Nanobody design against Treponema denticola isoprenyl transferase

The starting design was a 123-residue nanobody set against a patch of helices and loops on isoprenyl transferase from Treponema denticola. Nothing was measured in a lab: structures and outcomes alike were computed predictions.

Target: MSDELKHIAIVMDGNGRWAKKRGLPRSMGHKEGLNTVKRITKAVSDLGIPYITLYIFSTENWKRTEAEVGFLMGLIKQHLKAELKFYADNNIRIEHIGNLSGLPQDIQDEINSVRDKTSAYTGTAIVLGINYGAHDEILRAIKKLNSDELASINEESFSLKLDTGKIPPVDLLIRTGGEKRLSNFLLWQSAYAELYFTDTLWPDWTVENLYEAIEDYKKRNRRYGNA

Starting design: EVQLVESGGGLVQAGGSLRLFCAASGFTVSMANVAWLRQAPGKRREWVATITFLGSTYYADSVKDRFTISRDNAKNTVSLQMNSLKPEDTAIYFCARVRGHRDIRSVSAVIYWGQGTQVTVSS

A model of the two together, with the target as the first chain:
Amino acid sequence: MSDELKHIAIVMDGNGRWAKKRGLPRSMGHKEGLNTVKRITKAVSDLGIPYITLYIFSTENWKRTEAEVGFLMGLIKQHLKAELKFYADNNIRIEHIGNLSGLPQDIQDEINSVRDKTSAYTGTAIVLGINYGAHDEILRAIKKLNSDELASINEESFSLKLDTGKIPPVDLLIRTGGEKRLSNFLLWQSAYAELYFTDTLWPDWTVENLYEAIEDYKKRNRRYGNA
Amino acid sequence: EVQLVESGGGLVQAGGSLRLFCAASGFTVSMANVAWLRQAPGKRREWVATITFLGSTYYADSVKDRFTISRDNAKNTVSLQMNSLKPEDTAIYFCARVRGHRDIRSVSAVIYWGQGTQVTVSS
Repeated sequence: MSDELKHIAIVMDGNGRWAKKRGLPRSMGHKEGLNTVKRITKAVSDLGIPYITLYIFSTENWKRTEAEVGFLMGLIKQHLKAELKFYADNNIRIEHIGNLSGLPQDIQDEINSVRDKTSAYTGTAIVLGINYGAHDEILRAIKKLNSDELASINEESFSLKLDTGKIPPVDLLIRTGGEKRLSNFLLWQSAYAELYFTDTLWPDWTVENLYEAIEDYKKRNRRYGNA
Repeated sequence: EVQLVESGGGLVQAGGSLRLFCAASGFTVSMANVAWLRQAPGKRREWVATITFLGSTYYADSVKDRFTISRDNAKNTVSLQMNSLKPEDTAIYFCARVRGHRDIRSVSAVIYWGQGTQVTVSS
């Protein structure tokens, strides 16, 4: 059994369906999902899990309407500004994965600002997957290789070129909302992750649900390809 | 409401043993990091031992091999078995809920404190 749990990754699905079931706009589902983000990241921080990566905005989400994309970007910016005290009180670092330069400039500025303001904290890192997709990440990492690096490439040295860099591999990948697929999230980093799928929609997810997923992780026998 | 209540303190002769208990309410010890800290007369509080939500245990060098931290999930308690006690172990012992990362060995990791229980080791 692995006695370590260093990295939880979450695909936070179900905000839209949560709102639809209640006759609410999708924007209200996204707002409620932020309350869940705060509850869950607080619990992860209290446990002292070093990394939690959140799939906030994928490279595929640009296919949504300009109005929804603009709303989501504004919500991200407002949330990061509003939560600076929460990060300080809990010694939380903020990190980012994804194509930063592809985001609106005010969003880039806010992400960089919160990263800088939290960089000295030594507790849990919340890794924000914003404009993230694993295919794009891998292609960008390949483009960072020079000829010498390519000639001597291995799994470890390539991992350092990914957006996650020195962040350890994913131990537990959780997906809420009923679907049982990775959706281009952390494909390289999740090669040996325990996968936990639940039908519960993200806005309805609780700290007790998180604890159930962690207890399930504890029971698993991780062999890493060995019998 | 999170509460931690210590018990089992008392007077013991050097070389003796004592077992402390910490009863937790408002949270589940199996999904928390729980530590023992102590404060000797005239000194600052210092970390003694931690058990993590994964069950890993860590000890201060001064108590290693003499003290054992454990938990009972059914009773929702954490205990500290203290063997081969020395006069320098005299202190108020606190149970605490801590943030469990690499710095779980420090006072600054404490989220919630218990009230403490006195341990006195006579020579």

Numbering is sequential along each chain, not by an antibody scheme. The binder's Met31 (CDR1) lay against target Leu47, Tyr211, Ile214 and Glu215. In CDR2, Phe53 met the hydrophobic target residues Leu5, Leu47, Ile49 and Ile214, and Leu54 rested on target Glu4, Leu5 and Lys218. The backbones of Ser30 and Phe53 hydrogen-bonded to target Lys218, and Asn33 bonded to the backbone of target Leu47. In CDR3, Gly100 made a backbone-to-backbone hydrogen bond with target Gly48, and His101 leaned on target Gly123.

Mutant 1. Versus the starting design, S30W/F53V/S56R was predicted to bind far worse. The binder could not be placed reliably, leaving its new contacts unknown. Valine may have been too short for the hydrophobic patch that Phe53 covered, though the bulky tryptophan or arginine could also have contributed.

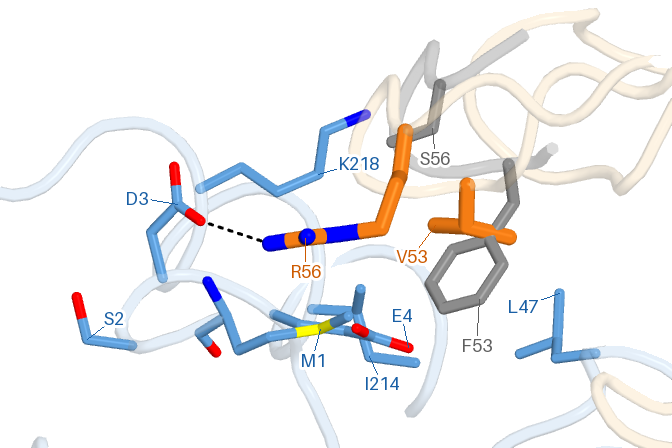
F53V and S56R with target Asp3, Glu4, Leu47 and Ile214, old side chains in gray, new ones in orange and target residues in blue. The close-ups each come from a single predicted structure, whose polar contacts are dashed; some don't hold up in repeat predictions, and the text doesn't count them.

Mutant 2. When F53I/S56K/G100H was modeled, the complex was greatly destabilized and had no dependable arrangement. Isoleucine kept position 53 hydrophobic but lacked the broad ring, while histidine replaced the flexible glycine bonded to target Gly48. Their effects could not be separated from the lysine's.

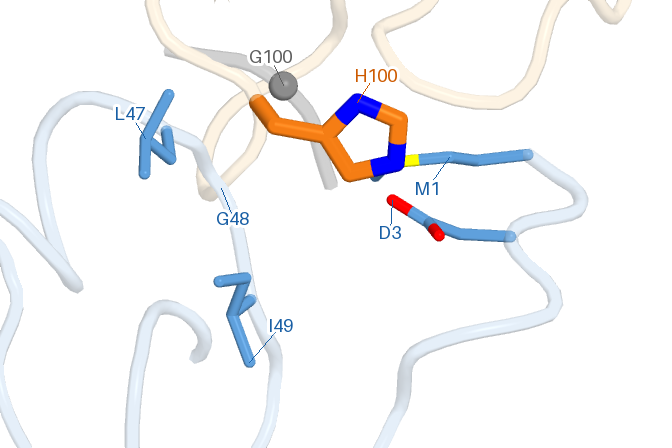
G100H with target Leu47, Gly48 and Ile49.

Mutant 3. The M31V/L54Q/H101G variant was expected to bind more strongly than the start, and became the working design. Gln54 stayed against target Glu4 and Leu5 and added a hydrogen bond to the latter's backbone, which a leucine side chain cannot make. That plausibly offset the losses: Val31 no longer reached target Leu47 or Ile214, and Gly101 gave up target Gly123. Gly100 switched its backbone bond from target Gly48 to target Asp46.

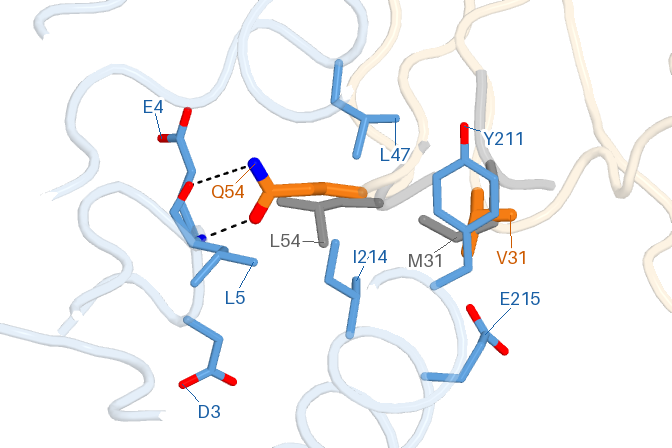
M31V and L54Q with target Glu4, Leu5, Tyr211 and Glu215.

Mutant 4. Incorporating F53Y/G100H/G101T was predicted to reduce affinity sharply. It added a hydroxyl to the ring facing target Leu47, Ile49 and Ile214, and replaced adjacent CDR3 glycines. Burying a polar group or stiffening the loop could be costly, but the placement was too uncertain to tell.

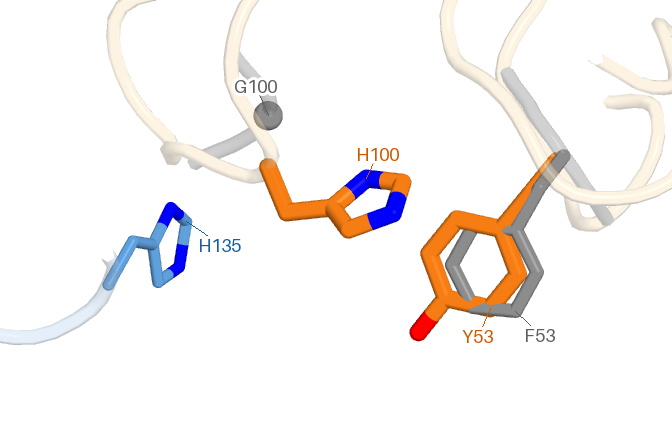
F53Y and G100H with target His135, the old binder laid onto the new pose.

Mutant 5. Versus the working design, N33M/F53E/I111Y was computed to bind far worse, with no trustworthy pose. Methionine could not reproduce the hydrogen bonds from Asn33 to the backbone of target Asp46 and Leu47. Glutamate also brought a charge to a hydrophobic contact, probably a poor match.

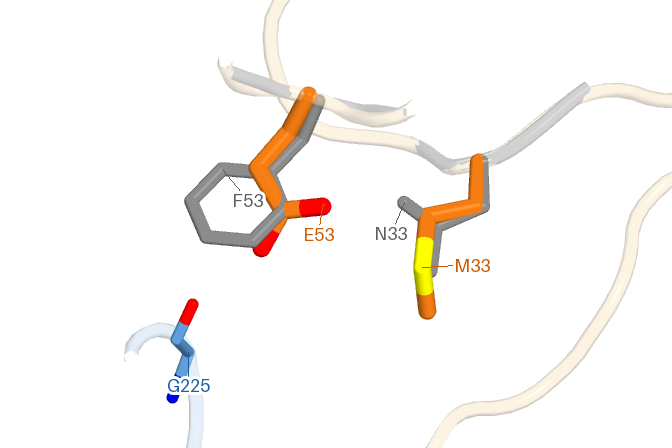
F53E and N33M with target Gly225, the old binder superimposed on the new pose.

Mutant 6. When F53Y/R97L was modeled, the complex was strongly destabilized and its geometry became uncertain. Arg97 had hydrogen-bonded to target Tyr211, which leucine's side chain could not do. That loss, the new hydroxyl at position 53, or both may have been responsible.

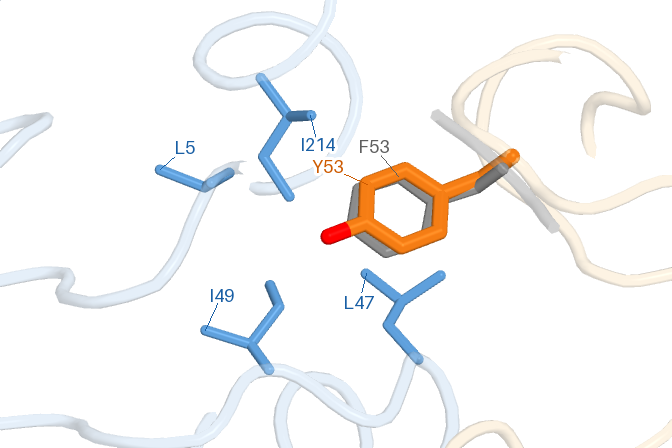
F53Y with target Leu5, Leu47, Ile49 and Ile214.

Mutant 7. The T52N/Q54D/A109G variant was expected to bind much more weakly than the working design, and found no reliable position. Neither Thr52 nor Ala109 had touched the target consistently, which cast some suspicion on position 54. Aspartate is shorter than glutamine, lacks its hydrogen bond donor and might be repelled by target Glu4.

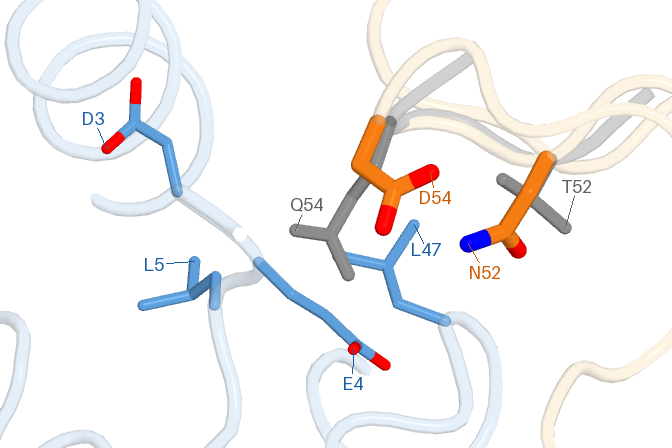
Q54D and T52N with target Asp3, Glu4 and Leu5.

Mutant 8. Incorporating V98R/G100H cut predicted affinity steeply and left the binding mode unresolved. Val98 had only grazed target Asp46, while Gly100 had bonded to that residue's backbone. Arginine might in principle pair with the aspartate, but the larger side chains may have disturbed the loop's fit.

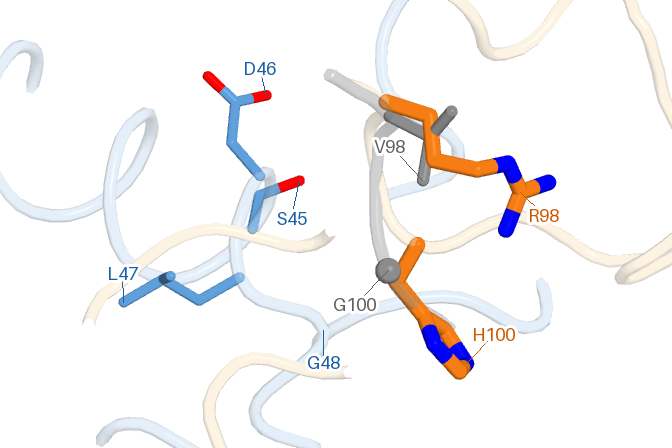
G100H and V98R with target Ser45, Asp46, Leu47 and Gly48.

Mutant 9. Versus the working design, G101N/I111Q was predicted to bind better, and both substitutions were carried forward. Gly101 had merely brushed target Gly48. Asn101 hydrogen-bonded to target Ser45 and Asn90, rested against the latter, and used its backbone to bond to target Ser45 and Asn91. An amide, both donor and acceptor, suits such a polar edge and seemed the likelier source of the gain, since position 111 still only skimmed target Asp46. Asn33 lost its bond to target Asp46.

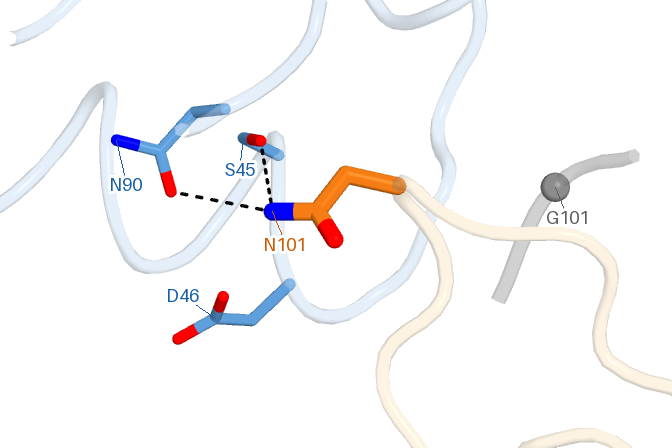
G101N with target Ser45, Asp46 and Asn90, the old binder laid onto the new pose.

Mutant 10. When S30R/F53N/R99Y was modeled, the complex was severely destabilized, and no new contacts could be trusted. Ser30 had by then been hydrogen-bonding to target Glu215, whereas Arg99 had hardly met the target. A small polar asparagine was probably ill suited to the hydrophobic surface under Phe53.

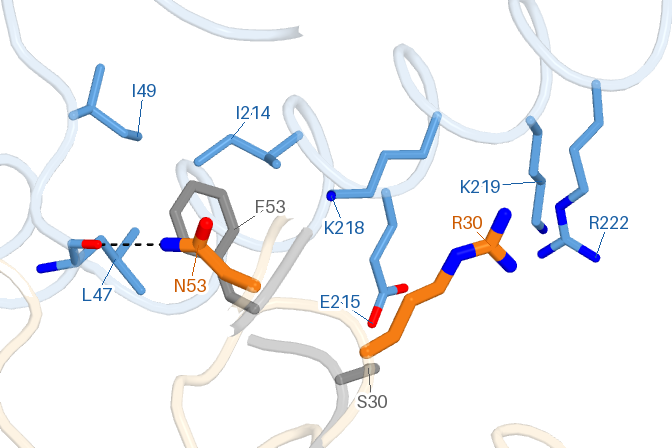
F53N and S30R with target Leu47, Ile49, Ile214, Glu215 and Lys218.

Mutant 11. The V31F/N33F/G100H variant was expected to bind far more weakly than the working design, and could not be positioned with confidence. Phenylalanine at 33 removed the amide that bonded to the backbone of target Leu47. The added rings may also have crowded the interface, where Val31 had met target Tyr211 and Glu215.

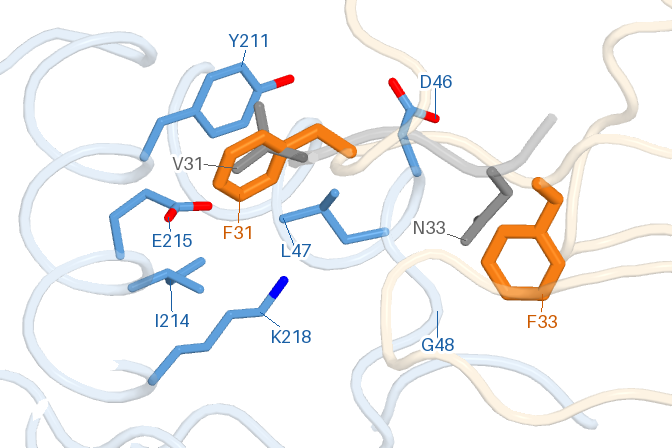
V31F and N33F with target Asp46, Leu47, Tyr211 and Glu215.

Mutant 12. Incorporating V31M/D103G/R105G was predicted to boost affinity, and this became the working design. The restored methionine regained target Leu47 and Ile214 while keeping target Tyr211 and Glu215, and Phe53 settled against target Lys218. Asn101 lost its backbone bond with target Ser45 and its hydrogen bond to target Asn90. Fuller hydrophobic contact was a plausible cause of the gain. Positions 103 and 105 made no lasting contact before or after, though the glycines could have helped through loop shape.

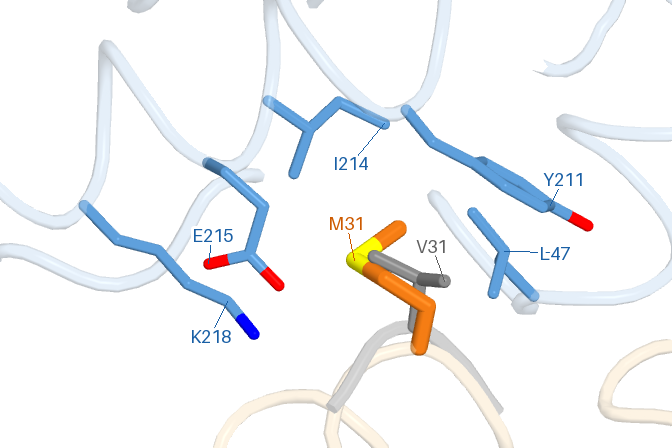
V31M with target Leu47, Tyr211, Ile214 and Glu215.

Mutant 13. Versus the working design, M31L/Q54W/G100E was computed to bind far worse. Branched Leu31 retained only target Tyr211. Trp54 spread onto target Asp3, Tyr217 and Lys218 but lost the bond to the backbone of target Leu5. Glu100 kept the backbone bond with target Asp46, while Asn101 lost its bond to target Ser45. Broader contact apparently did not make up for these losses.

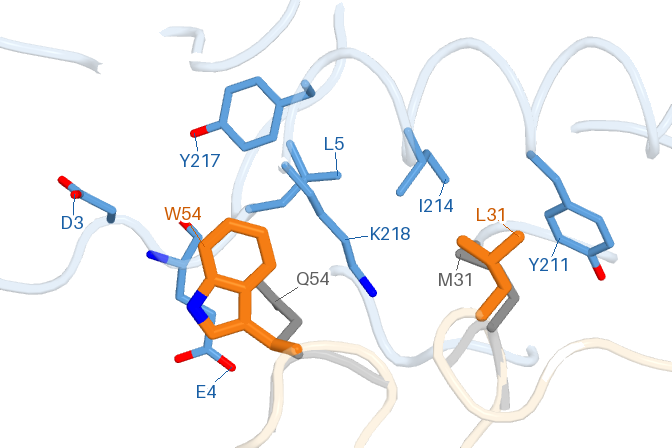
Q54W and M31L with target Glu4, Leu5, Tyr211 and Tyr217.

Mutant 14. When F53Y/Q54Y was modeled, the complex was destabilized. Tyr53 occupied the hydrophobic patch and kept the backbone bond to target Lys218, so the hydroxyl could be accommodated. Tyr54 bonded to the backbone of target Asp3 in place of target Leu5 and lay against target Tyr217 and Lys218. Losing the glutamine's bond may again have mattered.

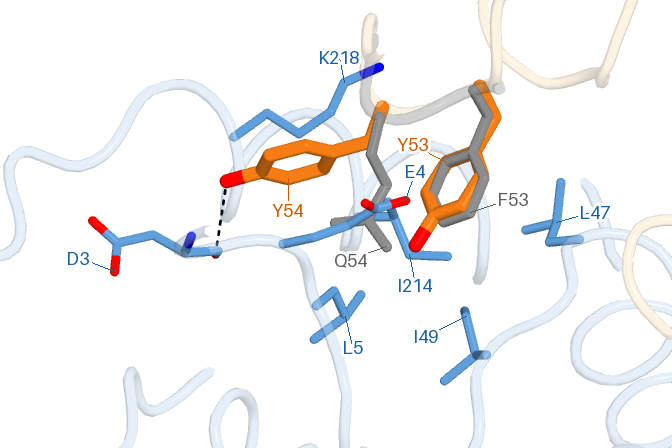
F53Y and Q54Y with target Asp3, Leu5, Leu47, Ile49 and Lys218.

Mutant 15. The F53I/R99E variant was expected to bind much more weakly than the working design, with no credible placement. Arg99 had sat near the like charge of target Lys42, so glutamate could have turned repulsion into attraction. Any such benefit may have been outweighed by removing the Phe53 ring.

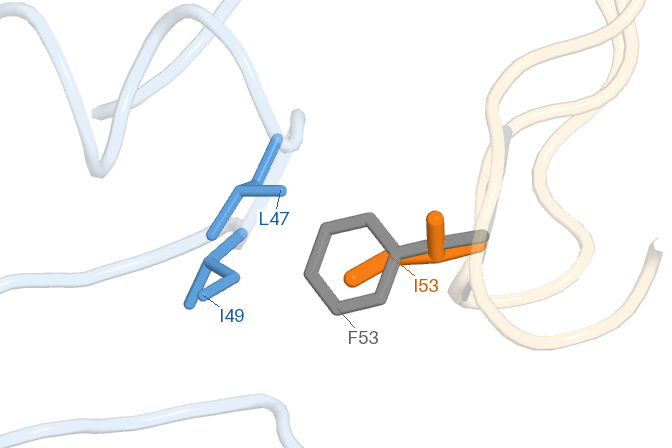
F53I with target Leu47 and Ile49, the old binder overlaid on the new pose.

Mutant 16. Incorporating M31Y/F53I/V98Y greatly reduced predicted affinity and left the pose in doubt. Met31 and Phe53 had both covered target Leu47. Exchanging a flexible chain for a ring, and a ring for a branched chain, probably spoiled that fit, although Tyr98 could have contributed.

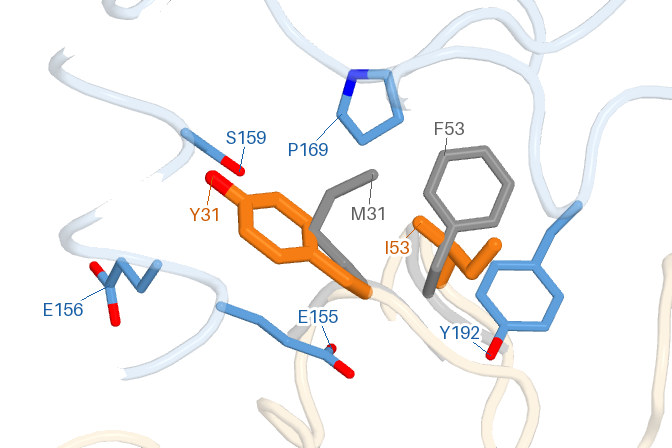
M31Y and F53I with target Glu155, Glu156, Pro169 and Tyr192, the old binder laid onto the new pose.

Mutant 17. Versus the working design, R99N/G100H was predicted to bind far worse. Asn99 removed the like charge near target Lys42 and hydrogen-bonded to target Asp46. His100 kept its backbone bond and added contact with target Gly48, while Phe53 lost its packing against target Lys218. These mostly favorable-looking changes did not explain the result.

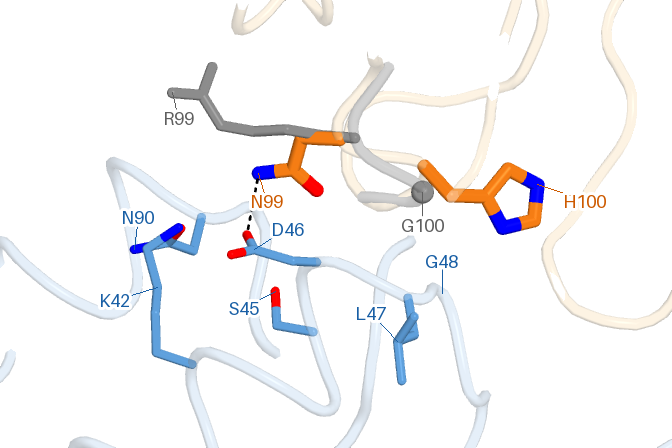
G100H and R99N with target Lys42, Asp46 and Gly48.

Mutant 18. When F53R/Q54K/S56K was modeled, the complex was heavily destabilized and had no well-defined geometry. Gln54 had rested on target Glu4 and Ser56 had hydrogen-bonded to it, so lysines offered a complementary charge. They may have been too long to preserve those contacts, however, and arginine was probably a poor partner for target Leu47 and Ile49.

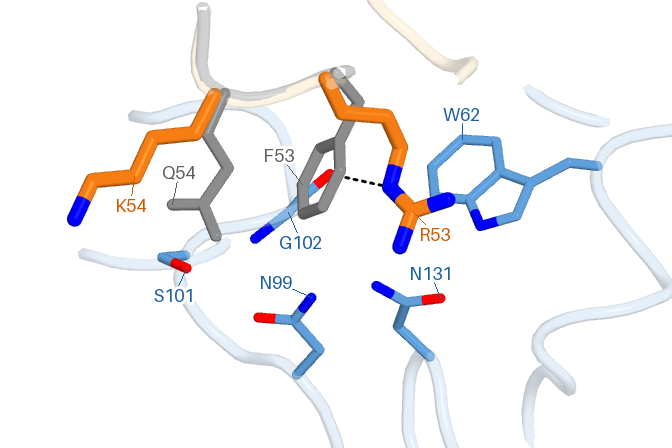
F53R and Q54K with target Trp62, Asn99 and Asn131, the old binder superimposed on the new pose.

Mutant 19. The A32F/G100H variant was expected to bind far more weakly than the working design. Ala32 had scarcely reached target Leu47; Phe32 met target Tyr211. His100 again kept its backbone bond and touched target Gly48. Met31 lost its packing against target Leu47, as did Phe53 against target Lys218, suggesting that the added bulk shifted the central contacts.

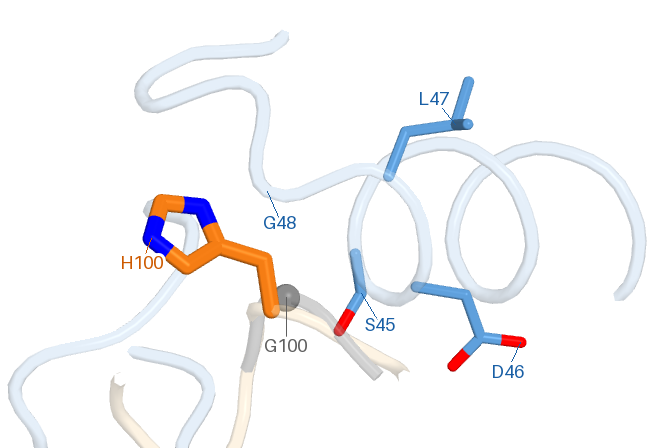
G100H with target Ser45, Asp46, Leu47 and Gly48.

The best design overall was mutant 12, with a confidently modeled interface and far better predicted binding than the start. It carried L54Q/H101N/D103G/R105G/I111Q, position 31 having returned to methionine.

Final design: EVQLVESGGGLVQAGGSLRLFCAASGFTVSMANVAWLRQAPGKRREWVATITFQGSTYYADSVKDRFTISRDNAKNTVSLQMNSLKPEDTAIYFCARVRGNRGIGSVSAVQYWGQGTQVTVSS

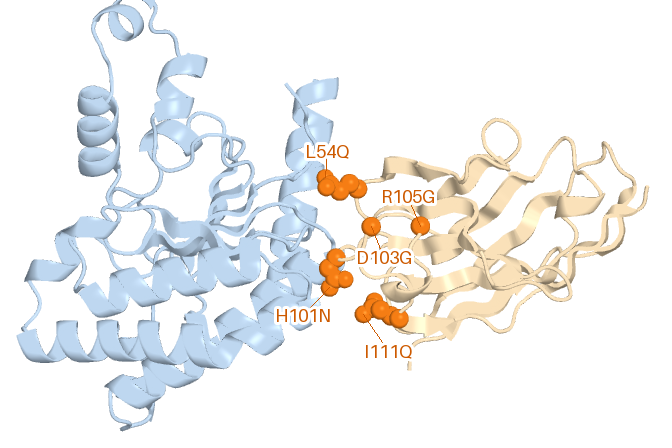
The whole final complex, with the target in pale blue, the binder in pale orange and side chains that differ from the start as orange spheres.

The predictions favored a hydrophobic center with small or neutral polar groups around it. At the center, flexible Met31 and aromatic Phe53 together covered target Leu47, Ile49, Tyr211 and Ile214. Valine was tolerated at 31, while mutants with leucine or an aromatic ring there fared poorly. Every mutant that replaced Phe53 lost ground, even with tyrosine.

Around that center, the predictions favored amides: Asn33 for the backbone of target Leu47, Gln54 for the backbone of target Leu5, and Asn101 for target Ser45 and Asn91. Ser30 and Ser56 bonded to target Glu215 and Glu4 respectively, and Arg102 to the backbone of target Asp89. The backbones of Ser30 and Phe53 held target Lys218, and that of Gly100 paired with target Asp46.

The predictions disfavored smaller or charged residues at binder position 53, aromatic or charged ones at 54, hydrophobic ones at 33, and histidine or glutamate in place of Gly100. Extra contacts from bulkier side chains were no guarantee of better predicted binding. Because every mutant combined substitutions, each of these preferences remained an inference.